# Nanobody swaps against a Streptomycetaceae acyl carrier protein

A conserved serine, the residue that holds the phosphopantetheine arm in acyl carrier proteins, lay at one edge of the site studied here. The target was an acyl carrier protein from Streptomycetaceae, and the binder was a nanobody (VHH). None of these nanobodies was made or assayed, so every structure and outcome is a prediction.

Target sequence: MTENTAVVDTAERARFVDAVRKGLSEVLNKDVSGADEGVRLFDELGLDSSSALELLITIEEILDVQFDAEDLEMTHFETVGSLADFVASEAGA

Starting nanobody: QLQLVESGGGLVQAGGSMRLSCAASRNTDEYIMGWHRQAPGKQRELVAKIFGDIIVYADSVKGRFTISRDNTKNTVYLQMNSLKVEDTAVYYCAADNRRTLEDYWGQGTQVTVSS

In silico complex, binder last:
Amino acid sequence: MTENTAVVDTAERARFVDAVRKGLSEVLNKDVSGADEGVRLFDELGLDSSSALELLITIEEILDVQFDAEDLEMTHFETVGSLADFVASEAGA
Amino acid sequence: QLQLVESGGGLVQAGGSMRLSCAASRNTDEYIMGWHRQAPGKQRELVAKIFGDIIVYADSVKGRFTISRDNTKNTVYLQMNSLKVEDTAVYYCAADNRRTLEDYWGQGTQVTVSS
Repeated sequence: MTENTAVVDTAERARFVDAVRKGLSEVLNKDVSGADEGVRLFDELGLDSSSALELLITIEEILDVQFDAEDLEMTHFETVGSLADFVASEAGA
Repeated sequence: QLQLVESGGGLVQAGGSMRLSCAASRNTDEYIMGWHRQAPGKQRELVAKIFGDIIVYADSVKGRFTISRDNTKNTVYLQMNSLKVEDTAVYYCAADNRRTLEDYWGQGTQVTVSS
């Protein structure tokens, strides 16, 4: 059995990464649909605290989920990938 | 539905400190909580807002004001340090619904900074 669950997990994770990219493109008003998961949101994409809040709300709308204030930390906004991981964990909760 | 009650305002000398409190009638997790102010003859302006660890300040108050919250008391605070005469205003607590653009406002509390 050389097929593994990583393909299914990868496809589901890609959905969350794509939602983050779409939200970033909307909030930053530029096309970042090709942004790598390691791209830093503040240092490289120009996110700031105000746009980070707007980004969160935009992702909630795209995925039809709500994030709890108690779970949210600024470390979740380090990279495209770290935010996608947080979003995935909140969607599964 | 959501009621907000501000307290802590009053008269303070320039350079002084003051803490405002905003007690909410219920849990505010779905709301962006914040402080706005309105000086005489001016439009109401954002001072600070908070959601989780995300905090936004107006440029005019950065480094002097600190917003914080105590979720166990459904209360948001505004610590104001190094106060200036231009900080004189009525300060309003606000709660913005994240999805519907509904806003809830407190009655306001007067802050007067004397020279």

Numbering runs sequentially along each chain and follows no antibody scheme. Each mutant was built on the running best, initially the starting nanobody, and compared with it.

## I54Y

The CDR2 swap I54Y was predicted to bind far worse. Ile54 had rested against the target's Leu53, Leu72 and Phe77, whereas the mutant could not be placed reliably. Tyrosine was probably too bulky and polar for this hydrophobic patch.

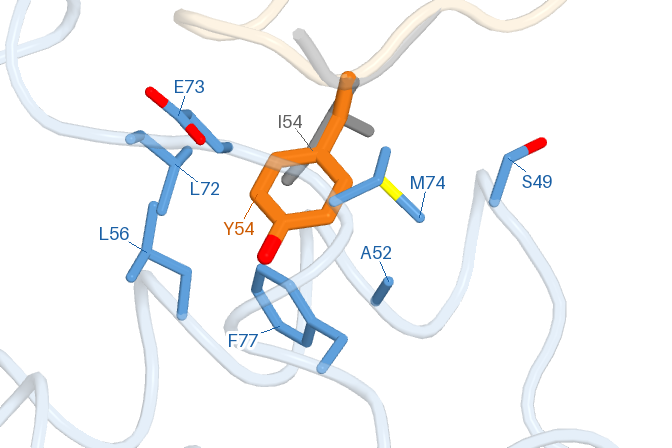
I54Y laid onto the earlier pose near target Leu56, Leu72 and Phe77, with the old side chain gray, the new one orange and target residues blue. The close-ups each come from a single predicted structure, whose polar contacts are dashed; some don't hold up in repeat predictions, and the text doesn't count them.

## R98M

In CDR3, R98M was expected to hurt binding severely. Arg98 had formed a salt bridge with target Glu60 and a hydrogen bond to the backbone of target Phe67. Methionine's side chain can supply neither, and no dependable binding pose emerged.

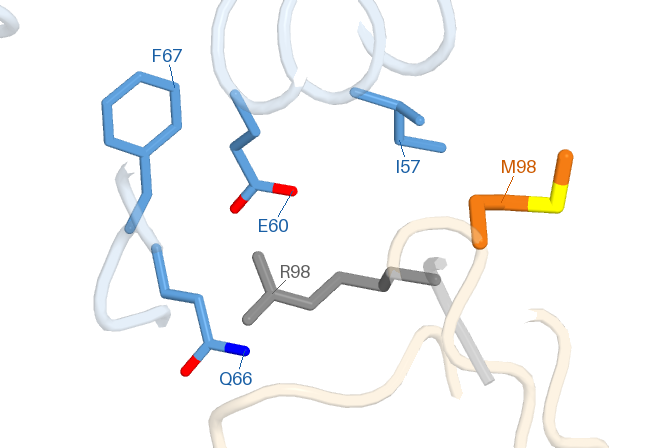
R98M beside target Ile57, Glu60 and Phe67.

## R99V

The neighboring R99V mutant was also predicted to bind much worse. Arg99 had hydrogen-bonded to the backbone of Val65 and leaned on Gln66, both in a target loop. The mutant's placement was uncertain, leaving it unclear whether losing arginine or introducing a branched valine was responsible.

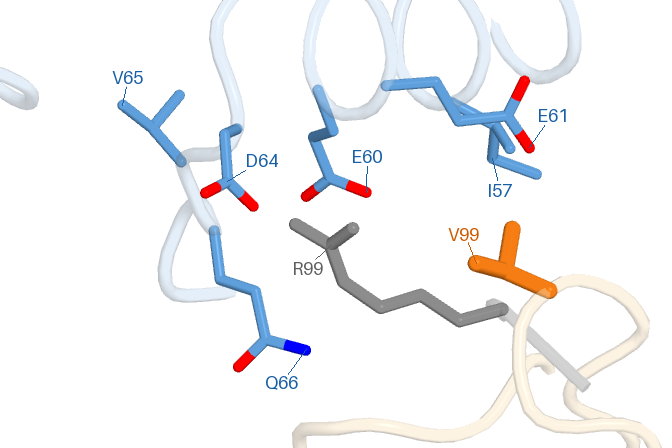
R99V laid onto the earlier pose near target Asp64, Val65 and Gln66.

## I55L

I55L left predicted binding about the same and was not kept. The backbone of Ile55, in CDR2, had hydrogen-bonded to target Ser49. Leu55 only grazed that serine, while the binder's Ile54 gained contact with target Ala52, possibly an even trade.

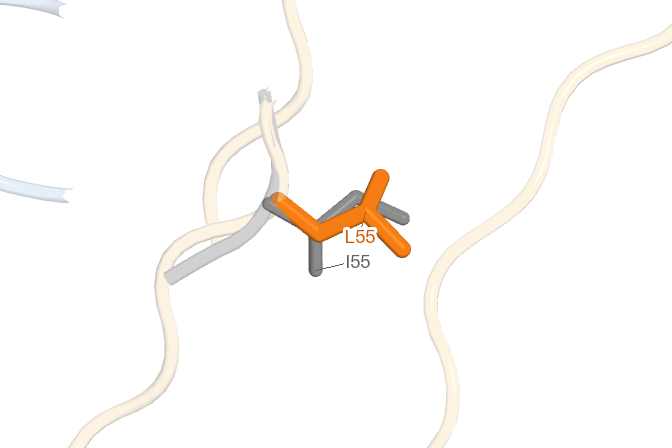
I55L, with no target residue close enough to be drawn.

## F51P

A large loss of binding was predicted for F51P. Phe51 of CDR2 had nestled among the target's Leu53, Leu56, Ala69 and Leu72, and the mutant found no convincing pose. Proline removed the aromatic ring and may also have distorted the backbone.

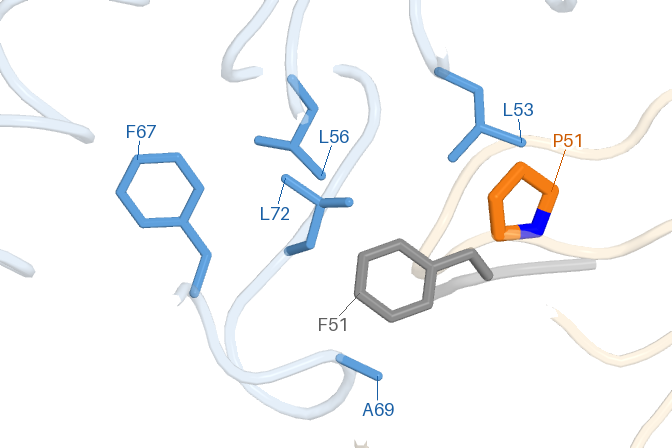
F51P laid onto the earlier pose near target Leu53, Leu56, Ala69 and Leu72.

## R98L

R98L was predicted to bind far worse. Like methionine, leucine could not reproduce arginine's bonds to target Glu60 and Phe67, and the complex was poorly defined. Both results suggested that hydrophobic bulk could not replace a charged hydrogen-bond donor here.

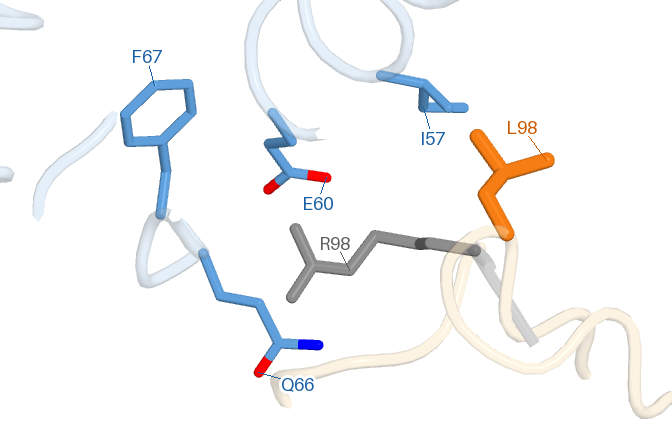
R98L laid onto the earlier pose near target Glu60 and Phe67.

## I54F

I54F was expected to hurt binding. The ring kept the target's Leu72 and Phe77 and reached Ala52 and Met74, but it gave up Leu53. Isoleucine's compact shape apparently suited the patch better than a wider-reaching ring. The starting nanobody remained the running best.

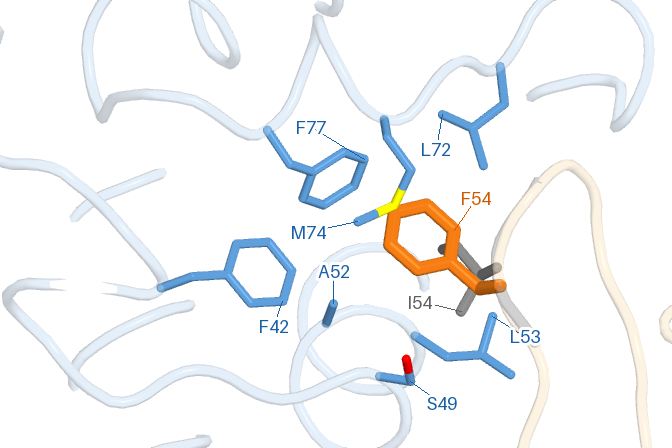
I54F among target Ala52, Leu53, Leu72, Met74 and Phe77.

## D29R

The CDR1 swap D29R was predicted to bind far better and became the running best. Asp29 had held a negative charge near the target's equally negative Asp68 and Glu70. Arg29 lay against both and formed salt bridges with them, while its backbone hydrogen-bonded to that of target Ala69. Turning repulsion into attraction probably explained the size of the gain.

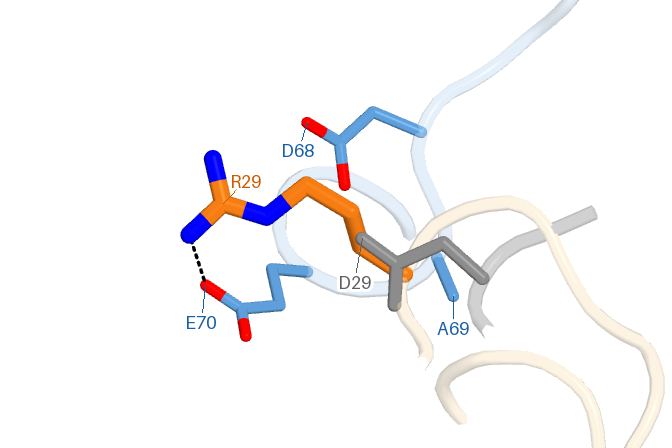
D29R beside target Asp68, Ala69 and Glu70.

## F51Y

F51Y was expected to hurt binding badly. Tyrosine retained the ring's hydrophobic partners and added a hydrogen bond to the backbone of target Phe67. However, the binder's Asp53 lost its packing and hydrogen bond with target Met74. Accommodating the hydroxyl may have shifted CDR2 at a cost that the new bond could not repay.

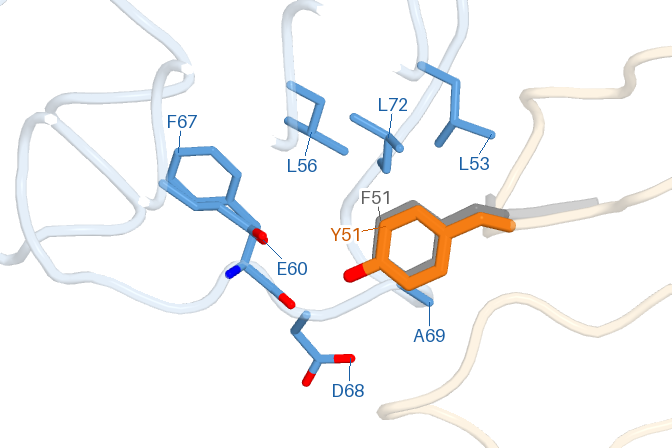
F51Y among target Leu53, Leu56, Phe67 and Leu72.

## F51G

The F51G mutant was predicted to bind worse. Glycine lost the target's Leu53 and Leu56 and scarcely reached Ala69 and Leu72, while binder Asp53 stopped packing against target Met74. New backbone hydrogen bonds joined binder Gly52 to target Ala69 and binder Arg29 to target Glu70, and Arg29 gained a salt bridge to target Asp71. These apparently made up for only part of the missing ring.

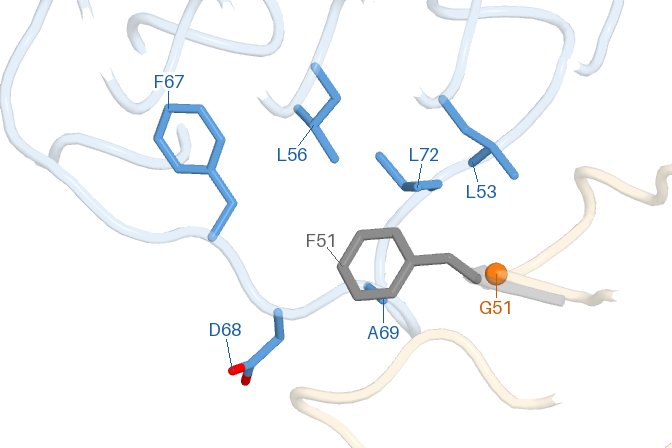
F51G near target Leu53, Leu56, Ala69 and Leu72.

## I54Y on the D29R background

With Arg29 in place, I54Y was again predicted to bind far worse. Ile54 had by now contacted the target's Ala52, Leu53, Leu56, Leu72 and Phe77, but tyrosine still gave no trustworthy pose. Better charge pairing in CDR1 did not appear to rescue a poor fit in CDR2.

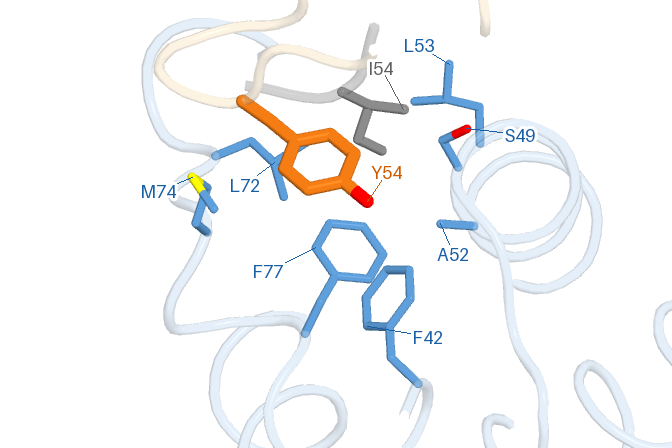
I54Y near target Ala52, Leu53, Leu72 and Phe77.

## E30R

E30R was expected to help binding, making D29R/E30R the running best. Glu30 of CDR1 had only brushed target Gln66, whereas Arg30 lay against it and hydrogen-bonded to its backbone. Replacing another negative charge with a positive one probably also suited this acidic surface.

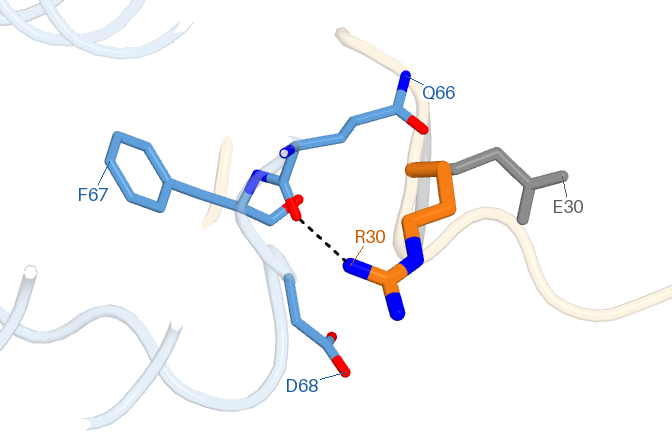
E30R beside target Gln66, Phe67 and Asp68.

## R99S

Predicted binding was essentially unchanged by R99S, so Arg99 stayed. Serine made no lasting target contact, giving up a salt bridge to Asp64, the hydrogen bond to Val65 and packing against Gln66. Elsewhere, binder Ile32 gained contact with target Ile57. The contacts did not explain why serine was tolerated when valine, on an earlier background, was not.

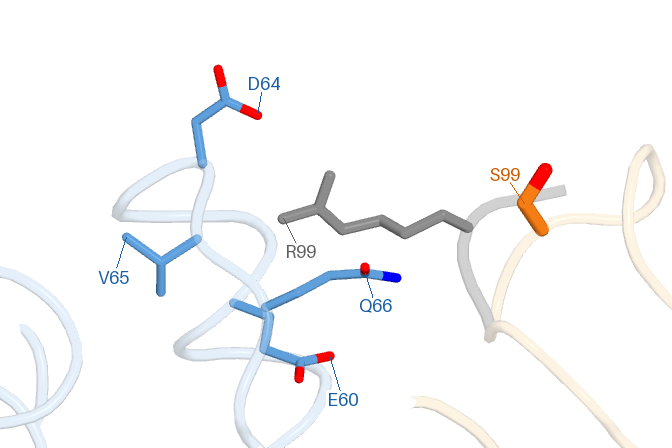
R99S near target Asp64, Val65 and Gln66.

## D53P

The CDR2 mutant D53P was predicted to bind better, and D29R/E30R/D53P became the running best. Asp53 had touched the target's Glu73 and Met74 and hydrogen-bonded to the Met74 backbone. Proline lost that bond but kept both neighbors and added target Leu72. It may have helped by stiffening the loop, adding nonpolar surface or removing a negative charge beside Glu73.

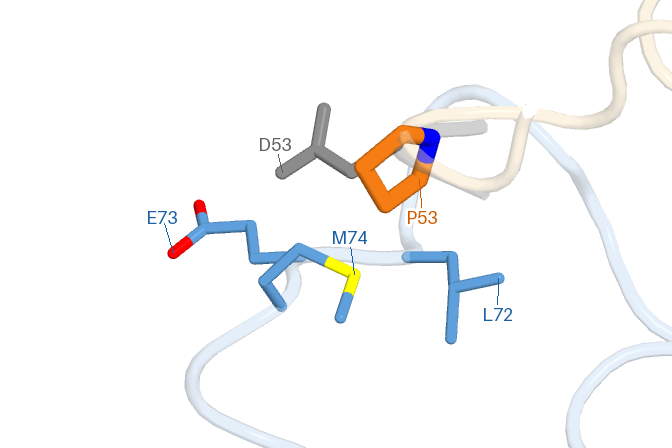
D53P beside target Leu72, Glu73 and Met74.

## N97L

N97L, in CDR3, made little difference to predicted binding and was dropped. Leucine replaced Asn97's hydrogen bonds to target Gln66 with simple packing. Binder Arg30 lost its own packing on Gln66, while binder Arg99 gained contact with target Glu60 and Glu61, so the changes may have cancelled out.

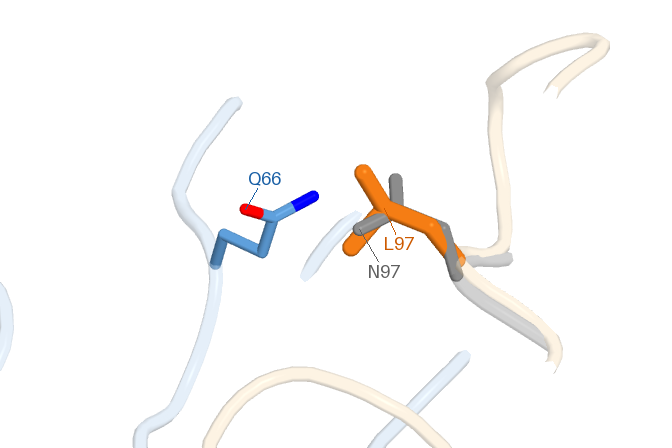
N97L beside target Gln66.

## F51V

F51V was predicted to bind much worse. In the running best, Phe51 touched the target's Leu53, Leu56, Phe67, Ala69 and Leu72, whereas valine merely skimmed Leu53, Leu56 and Ala69. The binder's Arg29 and Arg30 also stopped packing against target Asp68, and Arg29 lost its backbone bond to Ala69. Valine was hydrophobic but seemingly too short.

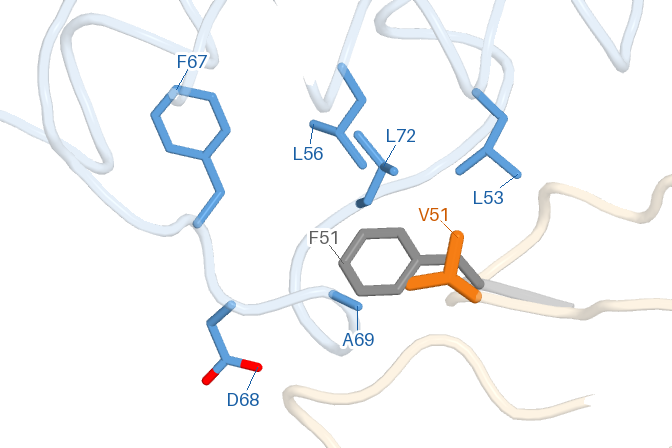
F51V near target Leu53, Leu56, Asp68 and Ala69.

## F51G on the D29R/E30R/D53P background

This time F51G was expected to hurt binding severely. Of the ring's contacts, only a faint touch on target Leu53 survived. Binder Ile54 lost target Leu56 and Leu72, and binder Arg30 no longer packed against target Asp68. The bonds gained by the earlier glycine mutant were not gained here, perhaps explaining the larger penalty.

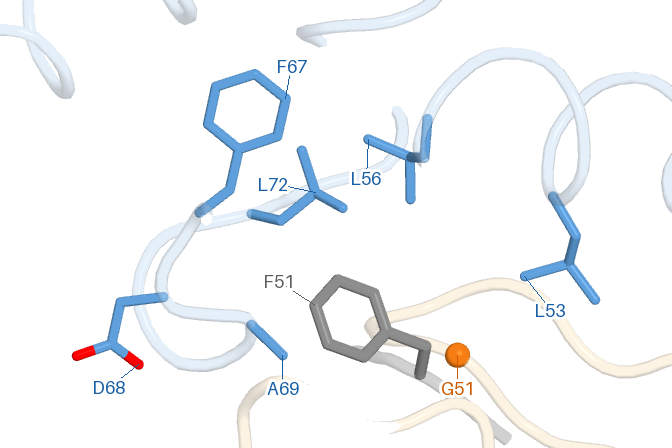
F51G near target Leu53, Leu56, Asp68 and Leu72.

## F51M

The F51M mutant was predicted to bind worse, and Phe51 stayed. Of the ring's target partners, methionine held only Leu53. A flexible hydrophobic chain apparently could not cover the patch as the broad, flat ring had.

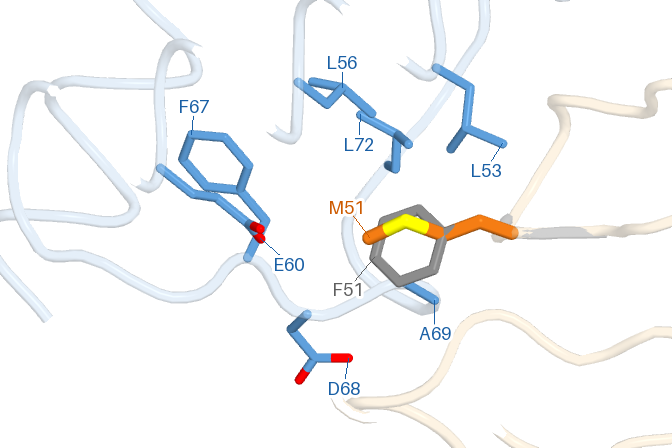
F51M among target Leu53, Leu56, Phe67 and Leu72.

## D29R/E30R/D53P

The best design overall carried D29R/E30R/D53P. It was predicted to bind far better than the starting nanobody, and its interface was modelled with confidence.

Final nanobody: QLQLVESGGGLVQAGGSMRLSCAASRNTRRYIMGWHRQAPGKQRELVAKIFGPIIVYADSVKGRFTISRDNTKNTVYLQMNSLKVEDTAVYYCAADNRRTLEDYWGQGTQVTVSS

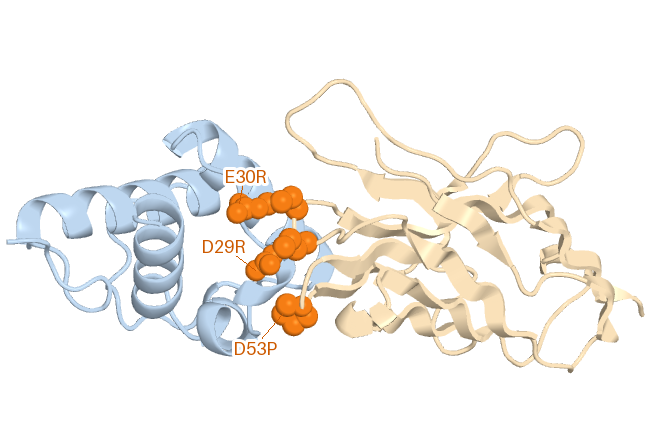
The whole final complex, with the target pale blue, the binder pale orange and the D29R/E30R/D53P side chains as orange spheres.

## What this target wanted from a binder

The predictions favored a closely fitted hydrophobic center in CDR2. Phe51 and Ile54 covered the patch around the target's Leu53, Leu56 and Leu72, with binder Pro53 at its edge. Position 51 did best with a plain aromatic ring and position 54 with a compact aliphatic side chain.

Around that center, the predictions favored arginines facing the target's acids: binder Arg29 against Asp68 and Glu70, Arg30 against Asp68 and nearby Gln66, and Arg98 against Glu60. Binder positions 55 and 97 tolerated leucine, and position 99 tolerated serine.

The choices to avoid, by these predictions, were acidic residues at binder positions 29, 30 and 53, aromatic rings at 54, hydrophobic replacements for Arg98, valine at 99, and either a smaller side chain or an added hydroxyl at 51.